Mutating an antibody against a ubiquitin-like bacterial target

An arginine on a loop is the most distinctive residue of this site, offering a positive charge and a long side chain to pack against. It belongs to the Ubiquitin Mut7-C domain-containing protein of Desulfosarcina ovata, of which the sequence here may be a single domain. The binder is an antibody Fv, with each chain numbered sequentially. Every structure and binding outcome below is computed, and none is measured.

Target sequence: MKIRVRLYGTLGNDIPDHDRRTGKRVALPDGSKVSDLIAHLSIPPGKIGIITVDGNLAKAFDTLFEGNYVCMYHPIAGG

Starting design: VH: EVQLVESGGVLVKPGGSLKLSCAASGFNLDNFFISWVRQTPEKRLEWVATIVVGVDFIYYTDDVKGRFTVSRDNARNNLFLQMSHLRSEDTGIYYCSRTGLDFKDAFWGRGTTLTVSS VL: DIQMTQSPTSLSVSVGETVTITCRISENDYVNIAWYQQKEGKSPQLLVYAIDELADGVPSRFSGSGSGTQYSLKINSLQSEDFGNYYCQHNEELPWTFGGGTKVEIK

Predicted complex (target, then binder):
Amino acid sequence: MKIRVRLYGTLGNDIPDHDRRTGKRVALPDGSKVSDLIAHLSIPPGKIGIITVDGNLAKAFDTLFEGNYVCMYHPIAGG
Amino acid sequence: EVQLVESGGVLVKPGGSLKLSCAASGFNLDNFFISWVRQTPEKRLEWVATIVVGVDFIYYTDDVKGRFTVSRDNARNNLFLQMSHLRSEDTGIYYCSRTGLDFKDAFWGRGTTLTVSS
Amino acid sequence: DIQMTQSPTSLSVSVGETVTITCRISENDYVNIAWYQQKEGKSPQLLVYAIDELADGVPSRFSGSGSGTQYSLKINSLQSEDFGNYYCQHNEELPWTFGGGTKVEIK
Repeated sequence: MKIRVRLYGTLGNDIPDHDRRTGKRVALPDGSKVSDLIAHLSIPPGKIGIITVDGNLAKAFDTLFEGNYVCMYHPIAGG
Repeated sequence: EVQLVESGGVLVKPGGSLKLSCAASGFNLDNFFISWVRQTPEKRLEWVATIVVGVDFIYYTDDVKGRFTVSRDNARNNLFLQMSHLRSEDTGIYYCSRTGLDFKDAFWGRGTTLTVSS
Repeated sequence: DIQMTQSPTSLSVSVGETVTITCRISENDYVNIAWYQQKEGKSPQLLVYAIDELADGVPSRFSGSGSGTQYSLKINSLQSEDFGNYYCQHNEELPWTFGGGTKVEIK
């Protein structure tokens, strides 16, 4: 299955082919979960504060489907 | 109907404490960014604190960190901003704001006015 | 933190004129930008999200555009109800910040 991922702030800085405008297209096996996407991207779990799938809050064990739009936001301590 | 109603703004002396309330109705708090935003007398807008209730996420700007605390009353769908060590630069209109997690909509209350003055 | 510089600070314009407000960003990359309108005595109202998408119920005379470090809000054929303050706002990372505002006055 193919999904699109948008990494907000600095989360995408070290992610190959991530563009803030278009995100990154990611191919995963059918039945993959949000945790599988995080592992695929090699993002330390502690760097992600909020995950949404198609505009709704998501958790690591939620299943992803073809065409999902996934957004990730890091927990920012100000300043 | 979505409503956000702020209350509790008054005149407080510097160094004082105050608790603001945001009464939310017509929606579930869990699936949104809920924020306190203040507007200074000069009309500048400043984000103060943001919470995502569904994942227990809370962010404070550096200016208020350690002085302000956001809390929730789950039974009444209310959010609170507990403020301490108030300064004159905290003076302003405090809004409670709801932003969709996809950023496609935003809803703001009418605000409540805090004045910090001797 | 992402810094935003909004210009002009104020405008005096006649009904029917076209207005452009700009917002310059301290980043060198695309930043997710919204635009708000605040009429006197009211709270801010969302006009534009995601740079160029109109919020629900916003008249088509409003439009957003931009890329890189520069973003704009355009008001075509300004109406008497359009006077007030306008703010750009980014939501790319916390803290979200606003531009300094633009006061639009009707002559």

That arginine is R20. At the start, VL residues meet the target's R20, R21, R6, Y8 and G9, while VH covers a largely hydrophobic surface including I50, T52, L57 and Y73. Binder residues carry a VH or VL label throughout, and unlabelled residues are the target's. Each design is made from, and compared with, the best so far, called the incumbent.

Design 1. Changing L to S at VH position 101, N to G at VL 32, E to D at VL 92 and L to V at VL 94 brings a large loss of predicted affinity. No reliable pose emerges. In the incumbent, VH L101 in CDR-H3 packs on T52 and L57, VL N32 rests on Y8, VL E92 forms salt bridges with R6 and R20, and VL L94 grazes I76. Every replacement is smaller, so several contacts may fall short at once.

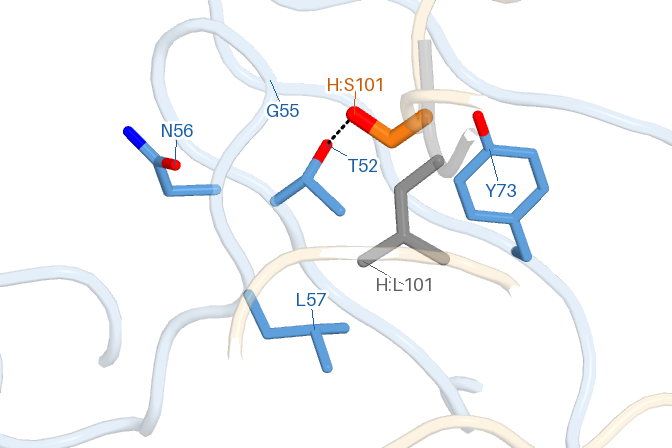
L to S at VH 101 near the target's T52, L57 and Y73, with the old side chain gray, the new one orange and target residues blue. Each close-up shows one of several predicted models, with close polar atoms joined by dashes; the description keeps to bonds found in a majority of the models.

Design 2. With L to M at VL position 94, the predicted bond with the target is stronger than in the incumbent. This CDR-L3 residue only brushes I76 before and after, so the contacts do not explain the gain. Flexible methionine may simply settle more easily beside that hydrophobic side chain. This design becomes the incumbent, and VL M94 is carried forward.

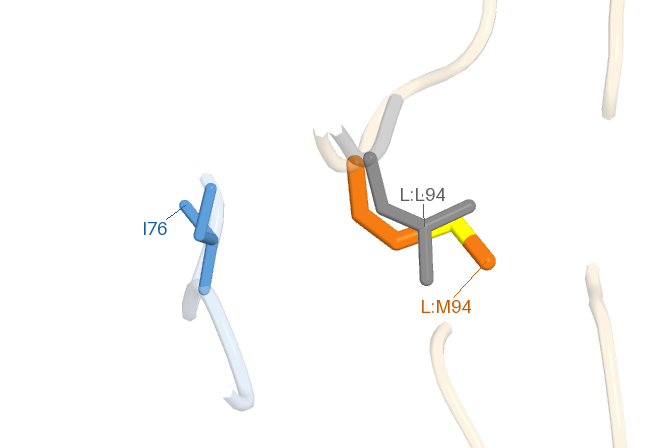
L to M at VL 94, beside the target's I76.

Design 3. Combining Y to F at VH position 59 with V to E at VL 31, N to E at VL 32 and E to L at VL 93 yields a binder predicted to grip far less firmly. VH 59 still packs on I76, and VL 31 still skims R20. VL L93 gains packing on G9, P75 and A77, and VL E32 trades packing on Y8 for a salt bridge with R6. However, VL E92 loses its bridge to R6, VL D29 its bridge to R20, and VL Y30 its packing on R21. The added acids may compete with existing ones for the same arginines.

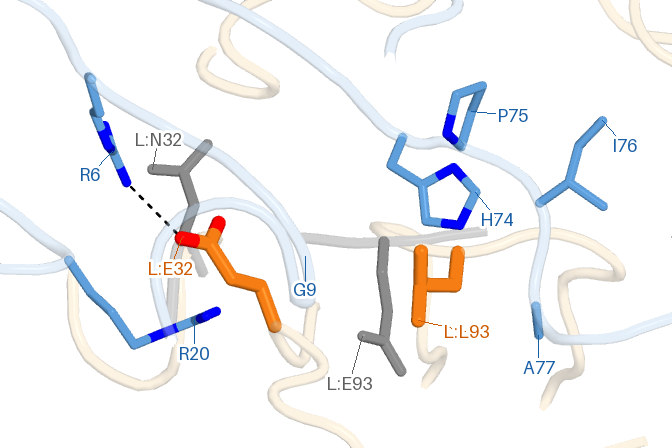
E to L at VL 93 and N to E at VL 32, with the target's R6, G9, R20, P75 and A77.

Design 4. Together, N to L at VH position 31, F to W at VH 57, N to K at VL 32 and E to G at VL 92 are a strongly affinity-reducing change in the model. The complex cannot be placed with confidence. Leucine cannot make the hydrogen bonds of VH N31 to N56 and the L57 backbone, and tryptophan enlarges a ring packed on I50 and P75. The VL mutations remove an acid and add a base near R6 and R20, which plausibly invites repulsion.

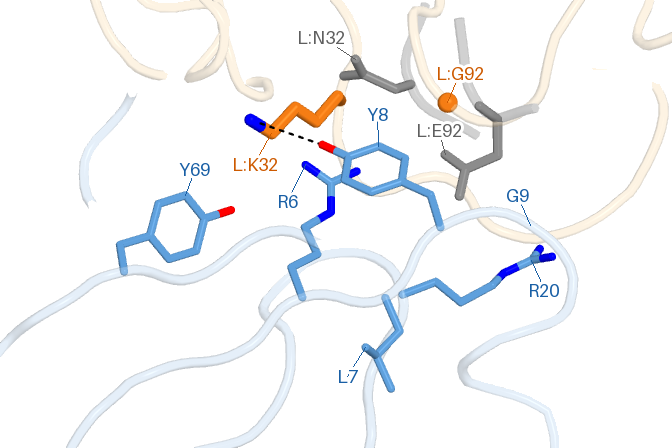
E to G at VL 92 and N to K at VL 32, with the target's R6, Y8 and R20.

Design 5. With D to G at VH position 30, G to V at VH 54, F to T at VH 103 and V to I at VL 31, predicted recognition of the target is much poorer. The binding pose is uncertain. VH F103 packs on Y8 and Y73 in the incumbent, while the other mutated residues only graze L57 or R20. Losing its aromatic ring is the likeliest cause, though no design tests this alone.

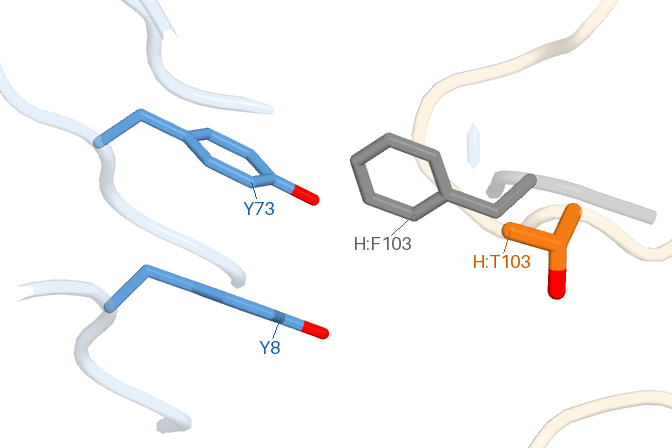
F to T at VH 103, near the target's Y8 and Y73.

Design 6. For V to L at VH position 52, G to R at VH 54, Y to F at VL 30 and V to Y at VL 31, predicted affinity falls steeply. No dependable complex is found. VH V52 in CDR-H2 already fits against I50 and L57, and VH G54 lies at the edge of L57, so larger residues may crowd that surface. Tyrosine at VL 31 also adds bulk near R20, while VL 30 loses only a hydroxyl.

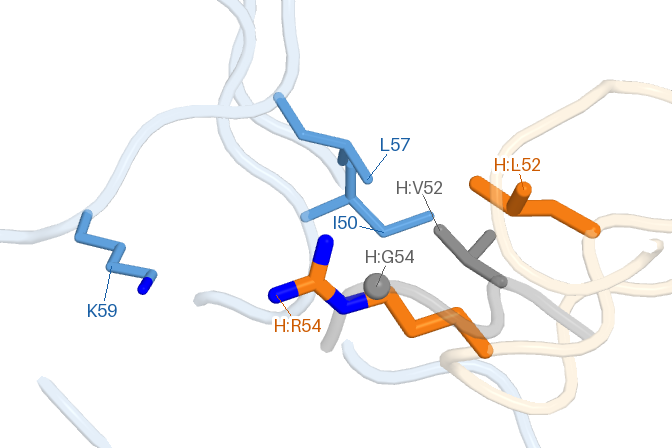
V to L at VH 52 and G to R at VH 54, with the target's I50, L57 and K59.

Design 7. With N to I at VH position 31 and E to D at VL 92, the modelled bond is far weaker than in the incumbent. The model settles on no clear pose. Isoleucine cannot replace the asparagine's side-chain hydrogen bonds. Aspartate keeps the charge of VL E92 but is one carbon shorter, perhaps too short to serve both R6 and R20 while the backbone bonds to G9. Either mutation could be responsible.

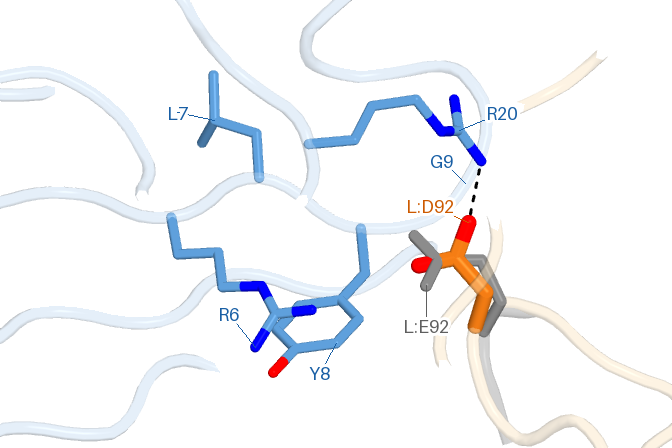
E to D at VL 92, with the target's R6, G9 and R20.

Design 8. D to T at VH position 105 yields a binder expected to grip about as firmly as the incumbent. Neither residue makes lasting contact with the target, which probably explains why this CDR-H3 charge can go at no evident cost. The mutation is not carried forward.

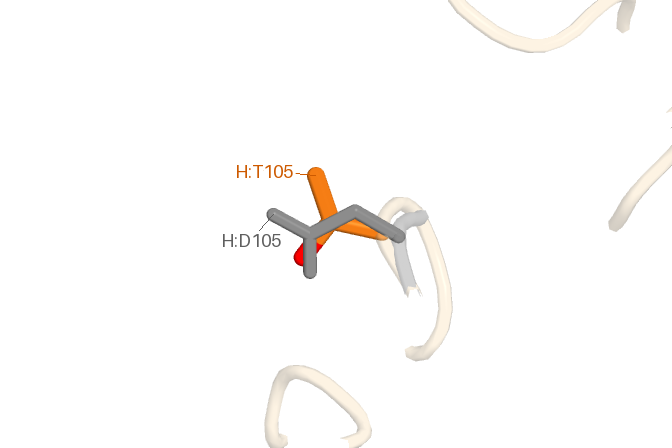
D to T at VH 105, with no target residue close enough to draw.

Design 9. The set of L to F at VH position 101, D to Q at VH 102, N to P at VL 32 and I to V at VL 51 is predicted to be affinity-enhancing. VH F101 keeps the packing on T52 and L57 and the backbone hydrogen bond to Y73. VH Q102 packs on Y69, where aspartate merely brushed G55, and VH N31 gains packing on N56. VL P32 only grazes R6 and Y8, and VL 51 remains out of steady contact. Broader VH packing may account for the gain, but no mutation is isolated. All four enter the new incumbent.

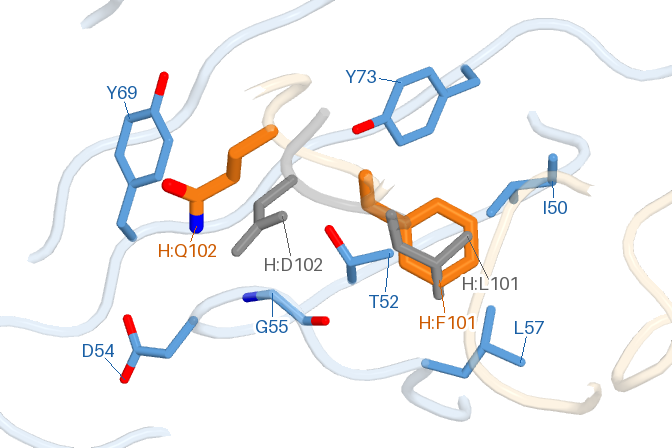
L to F at VH 101 and D to Q at VH 102, with the target's T52, L57, Y69 and Y73.

Design 10. With F to W at VH position 33, computed recognition is much poorer. No trustworthy pose remains. VH F33 in CDR-H1 packs on I50 and Y73, and here the loss belongs to a single mutation. Tryptophan is also aromatic, but its double ring is probably too large for this space.

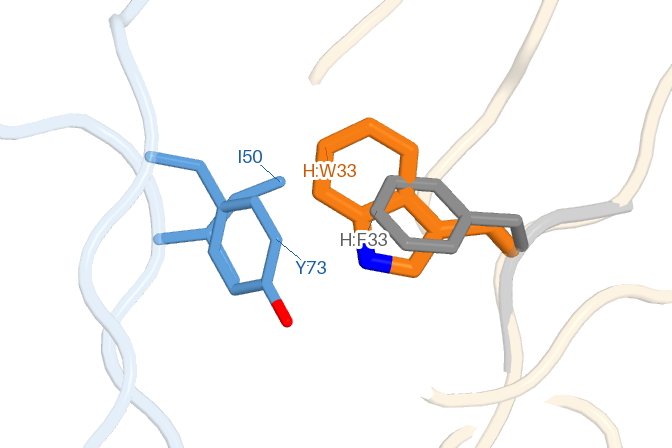
F to W at VH 33, laid onto the earlier design's pose beside the target's I50 and Y73.

Design 11. Changing D to G at VH position 30, F to Y at VH 33, F to Y at VH 101 and E to R at VL 93 brings a large predicted loss of affinity. The pose is unresolved. Both phenylalanines pack on largely nonpolar surface, where an added hydroxyl may lack room or a partner. VH D30 and VL E93 have only marginal contacts, but reversing the latter's charge may also be unwelcome near the target's arginines.

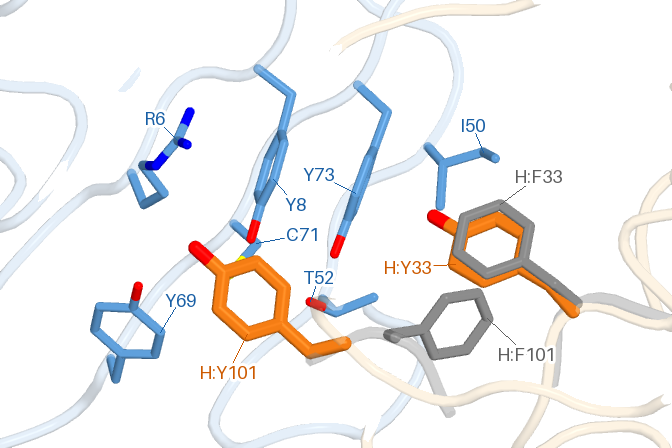
F to Y at VH 101 and VH 33, laid onto the earlier design's pose with the target's I50, T52 and Y73.

Design 12. With G to M at VH position 54, F to Y at VH 101, Q to V at VH 102 and E to T at VL 92, the computed bond is much weaker. The model offers no convincing placement. Threonine cannot form the salt bridges of VL E92, valine may not reach Y69, and methionine adds bulk by L57. Tyrosine at VH 101 again accompanies a loss, without being proven its cause.

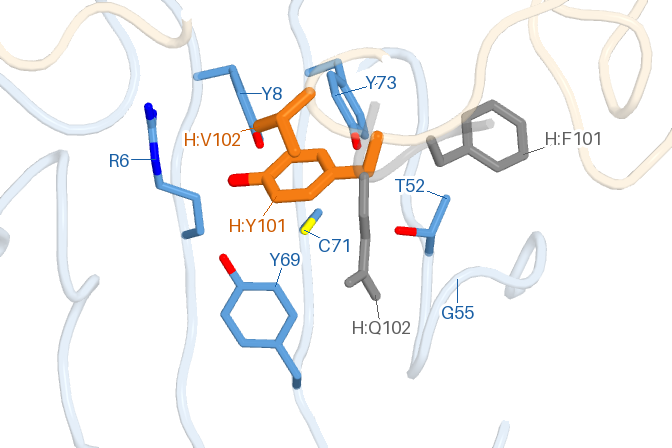
F to Y at VH 101 and Q to V at VH 102, laid onto the earlier design's pose with the target's T52, Y69 and Y73.

Design 13. Combining F to L at VH position 57 with D to E at VL 29, Y to S at VL 30 and E to W at VL 92 yields a far looser predicted grip. VL W92 keeps the hydrogen bonds to G9 and packs on Y8, G9 and R20, but the salt bridges from this position are gone. VL E29 still pairs with R20, which VL S30 hardly reaches. VH L57 keeps I50 but loses I76, and VH F33 loses I50. The tryptophan's packing apparently cannot offset these combined losses.

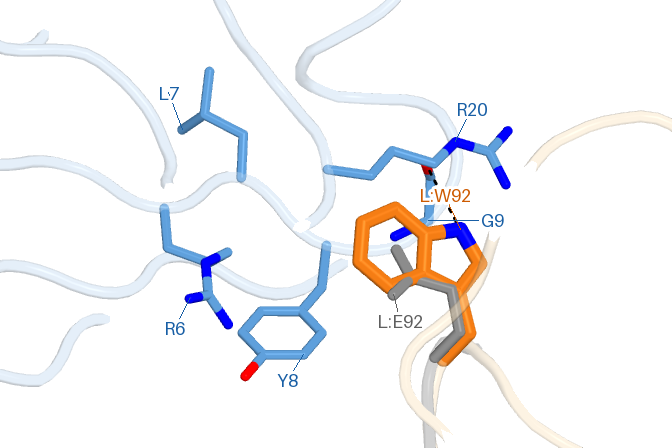
E to W at VL 92, with the target's R6, Y8, G9 and R20.

Design 14. The pair of I to P at VH position 58 and D to L at VL 29 is modelled as sharply affinity-reducing. No credible pose is obtained. Leucine cannot keep the salt bridge from VL D29 to R20. VH I58 only skims I76, but proline could distort the backbone next to VH F57, which packs on I50 and I76.

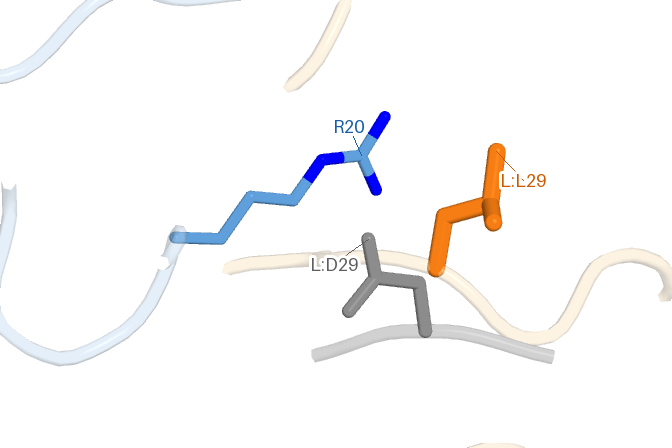
D to L at VL 29, laid onto the earlier design's pose near the target's R20.

Design 15. With N to E at VH position 31, Y to L at VH 59, D to E at VL 29 and Y to F at VL 30, predicted recognition is far poorer. The binder's placement is doubtful. Both VL mutations near R20 are conservative, and VH Y59 has no steady contact in the incumbent. Suspicion therefore falls on VH E31, which lacks the amide donor that asparagine offers to N56 and the L57 backbone.

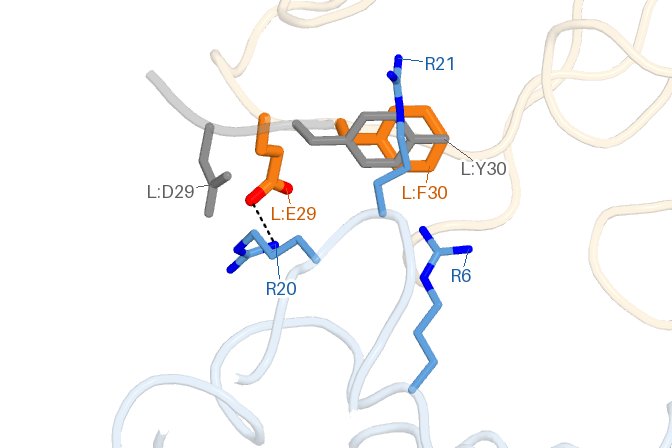
Y to F at VL 30 and D to E at VL 29, with the target's R6, R20 and R21.

Design 16. For F to S at VH position 101 and Y to N at VL 30, predicted affinity drops heavily. No firm pose is found. Serine offers little surface to T52 and L57, and asparagine removes the ring that packs on R20 and R21. This design alone cannot separate the two effects.

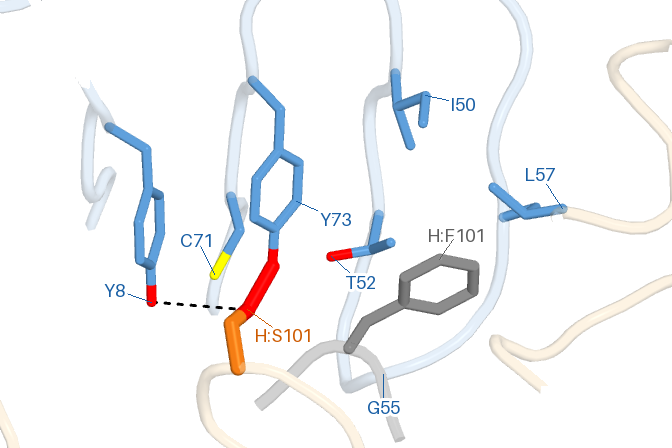
F to S at VH 101, with the target's I50, T52, L57 and Y73.

Design 17. With F to Y at VH position 57 and F to V at VH 101, the expected bond is far weaker than in the incumbent. The pose is again unreliable. Valine is hydrophobic but may be too short to span T52 and L57 as leucine and phenylalanine do. Tyrosine brings a polar group toward I50 and I76, which could also hurt.

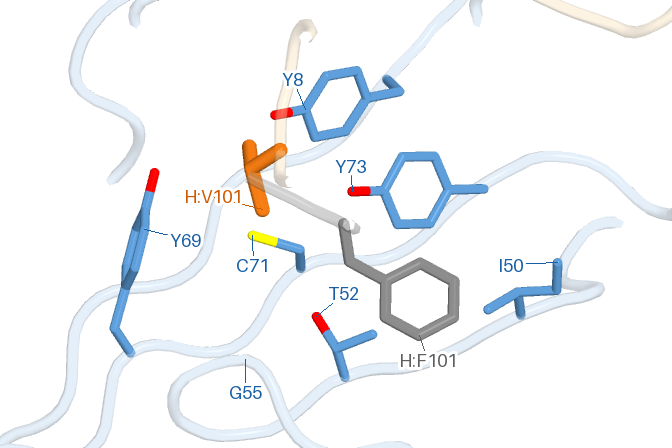
F to V at VH 101, with the target's I50, T52 and Y73.

Design 18. V to T at VH position 55 with Y to N at VL 30 yields a binder predicted to grip more firmly. VH T55 packs on I50 as well as L57, and VH F101 also reaches I50. VL N30 only brushes R20 and R21, losing the backbone hydrogen bond, and VL E27 and VL D29 lose their salt bridges to R20. VL P32 now packs on both arginines. The interface appears to resettle, with credit belonging to the pair. Since VL N30 is tolerated here, VH S101 is the likelier problem in design 16. Both mutations are kept.

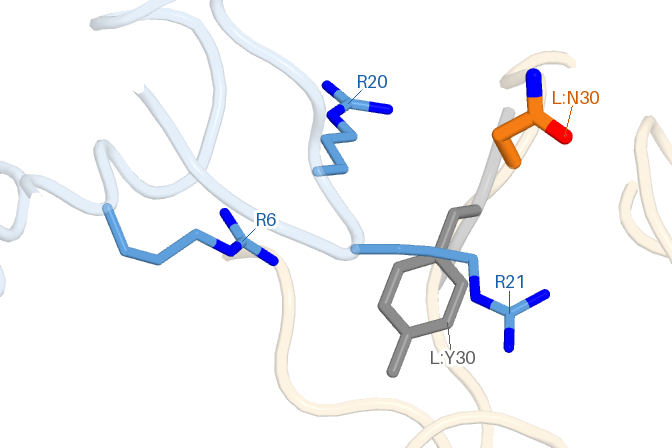
Y to N at VL 30, with the target's R6, R20 and R21.

Design 18 is the overall best, combining the mutations of designs 2, 9 and 18, and its predicted affinity is far better than the starting design's. In its confidently modelled interface, VL M94 packs on I76, VL V51 packs on R21, and VL D52 forms a salt bridge with R21.

Final design: VH: EVQLVESGGVLVKPGGSLKLSCAASGFNLDNFFISWVRQTPEKRLEWVATIVVGTDFIYYTDDVKGRFTVSRDNARNNLFLQMSHLRSEDTGIYYCSRTGFQFKDAFWGRGTTLTVSS VL: DIQMTQSPTSLSVSVGETVTITCRISENDNVPIAWYQQKEGKSPQLLVYAVDELADGVPSRFSGSGSGTQYSLKINSLQSEDFGNYYCQHNEEMPWTFGGGTKVEIK

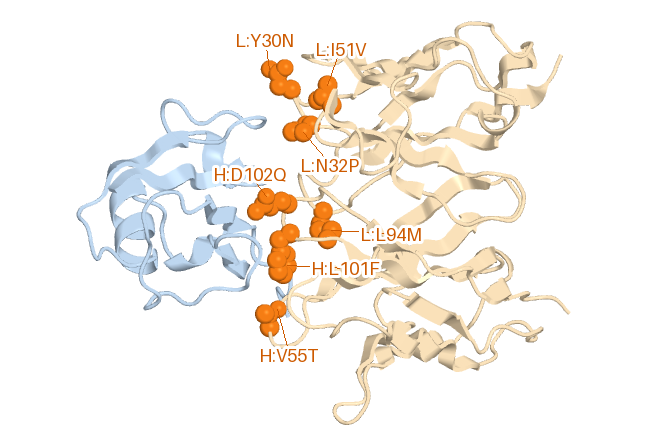
The whole final complex, with the target pale blue, the binder pale orange and side chains that differ from the start as orange spheres.

For this target, the predictions favor closely fitted hydrophobic side chains over I50, T52, L57, Y73 and Y8: phenylalanine at VH 33, 57, 101 and 103, and valine at VH 52. Leucine also serves at VH 101. Around that core, they favor asparagine at VH 31 for hydrogen bonds to N56 and L57, and methionine at VL 94 beside I76, and they accommodate threonine at VH 55 and glutamine at VH 102. On the basic side, they favor glutamate at VL 92, reaching R6 and R20 while bonding to G9. The CDR-L1 contacts with R20 appear more negotiable.

The clearest thing to avoid is tryptophan at VH 33. The predictions also argue against replacing VL E92 or VH N31, shrinking VH 101 or 103, adding hydroxyls to the core phenylalanines, and crowding more acids around the arginines, although those warnings rest on mutations tested only in combination.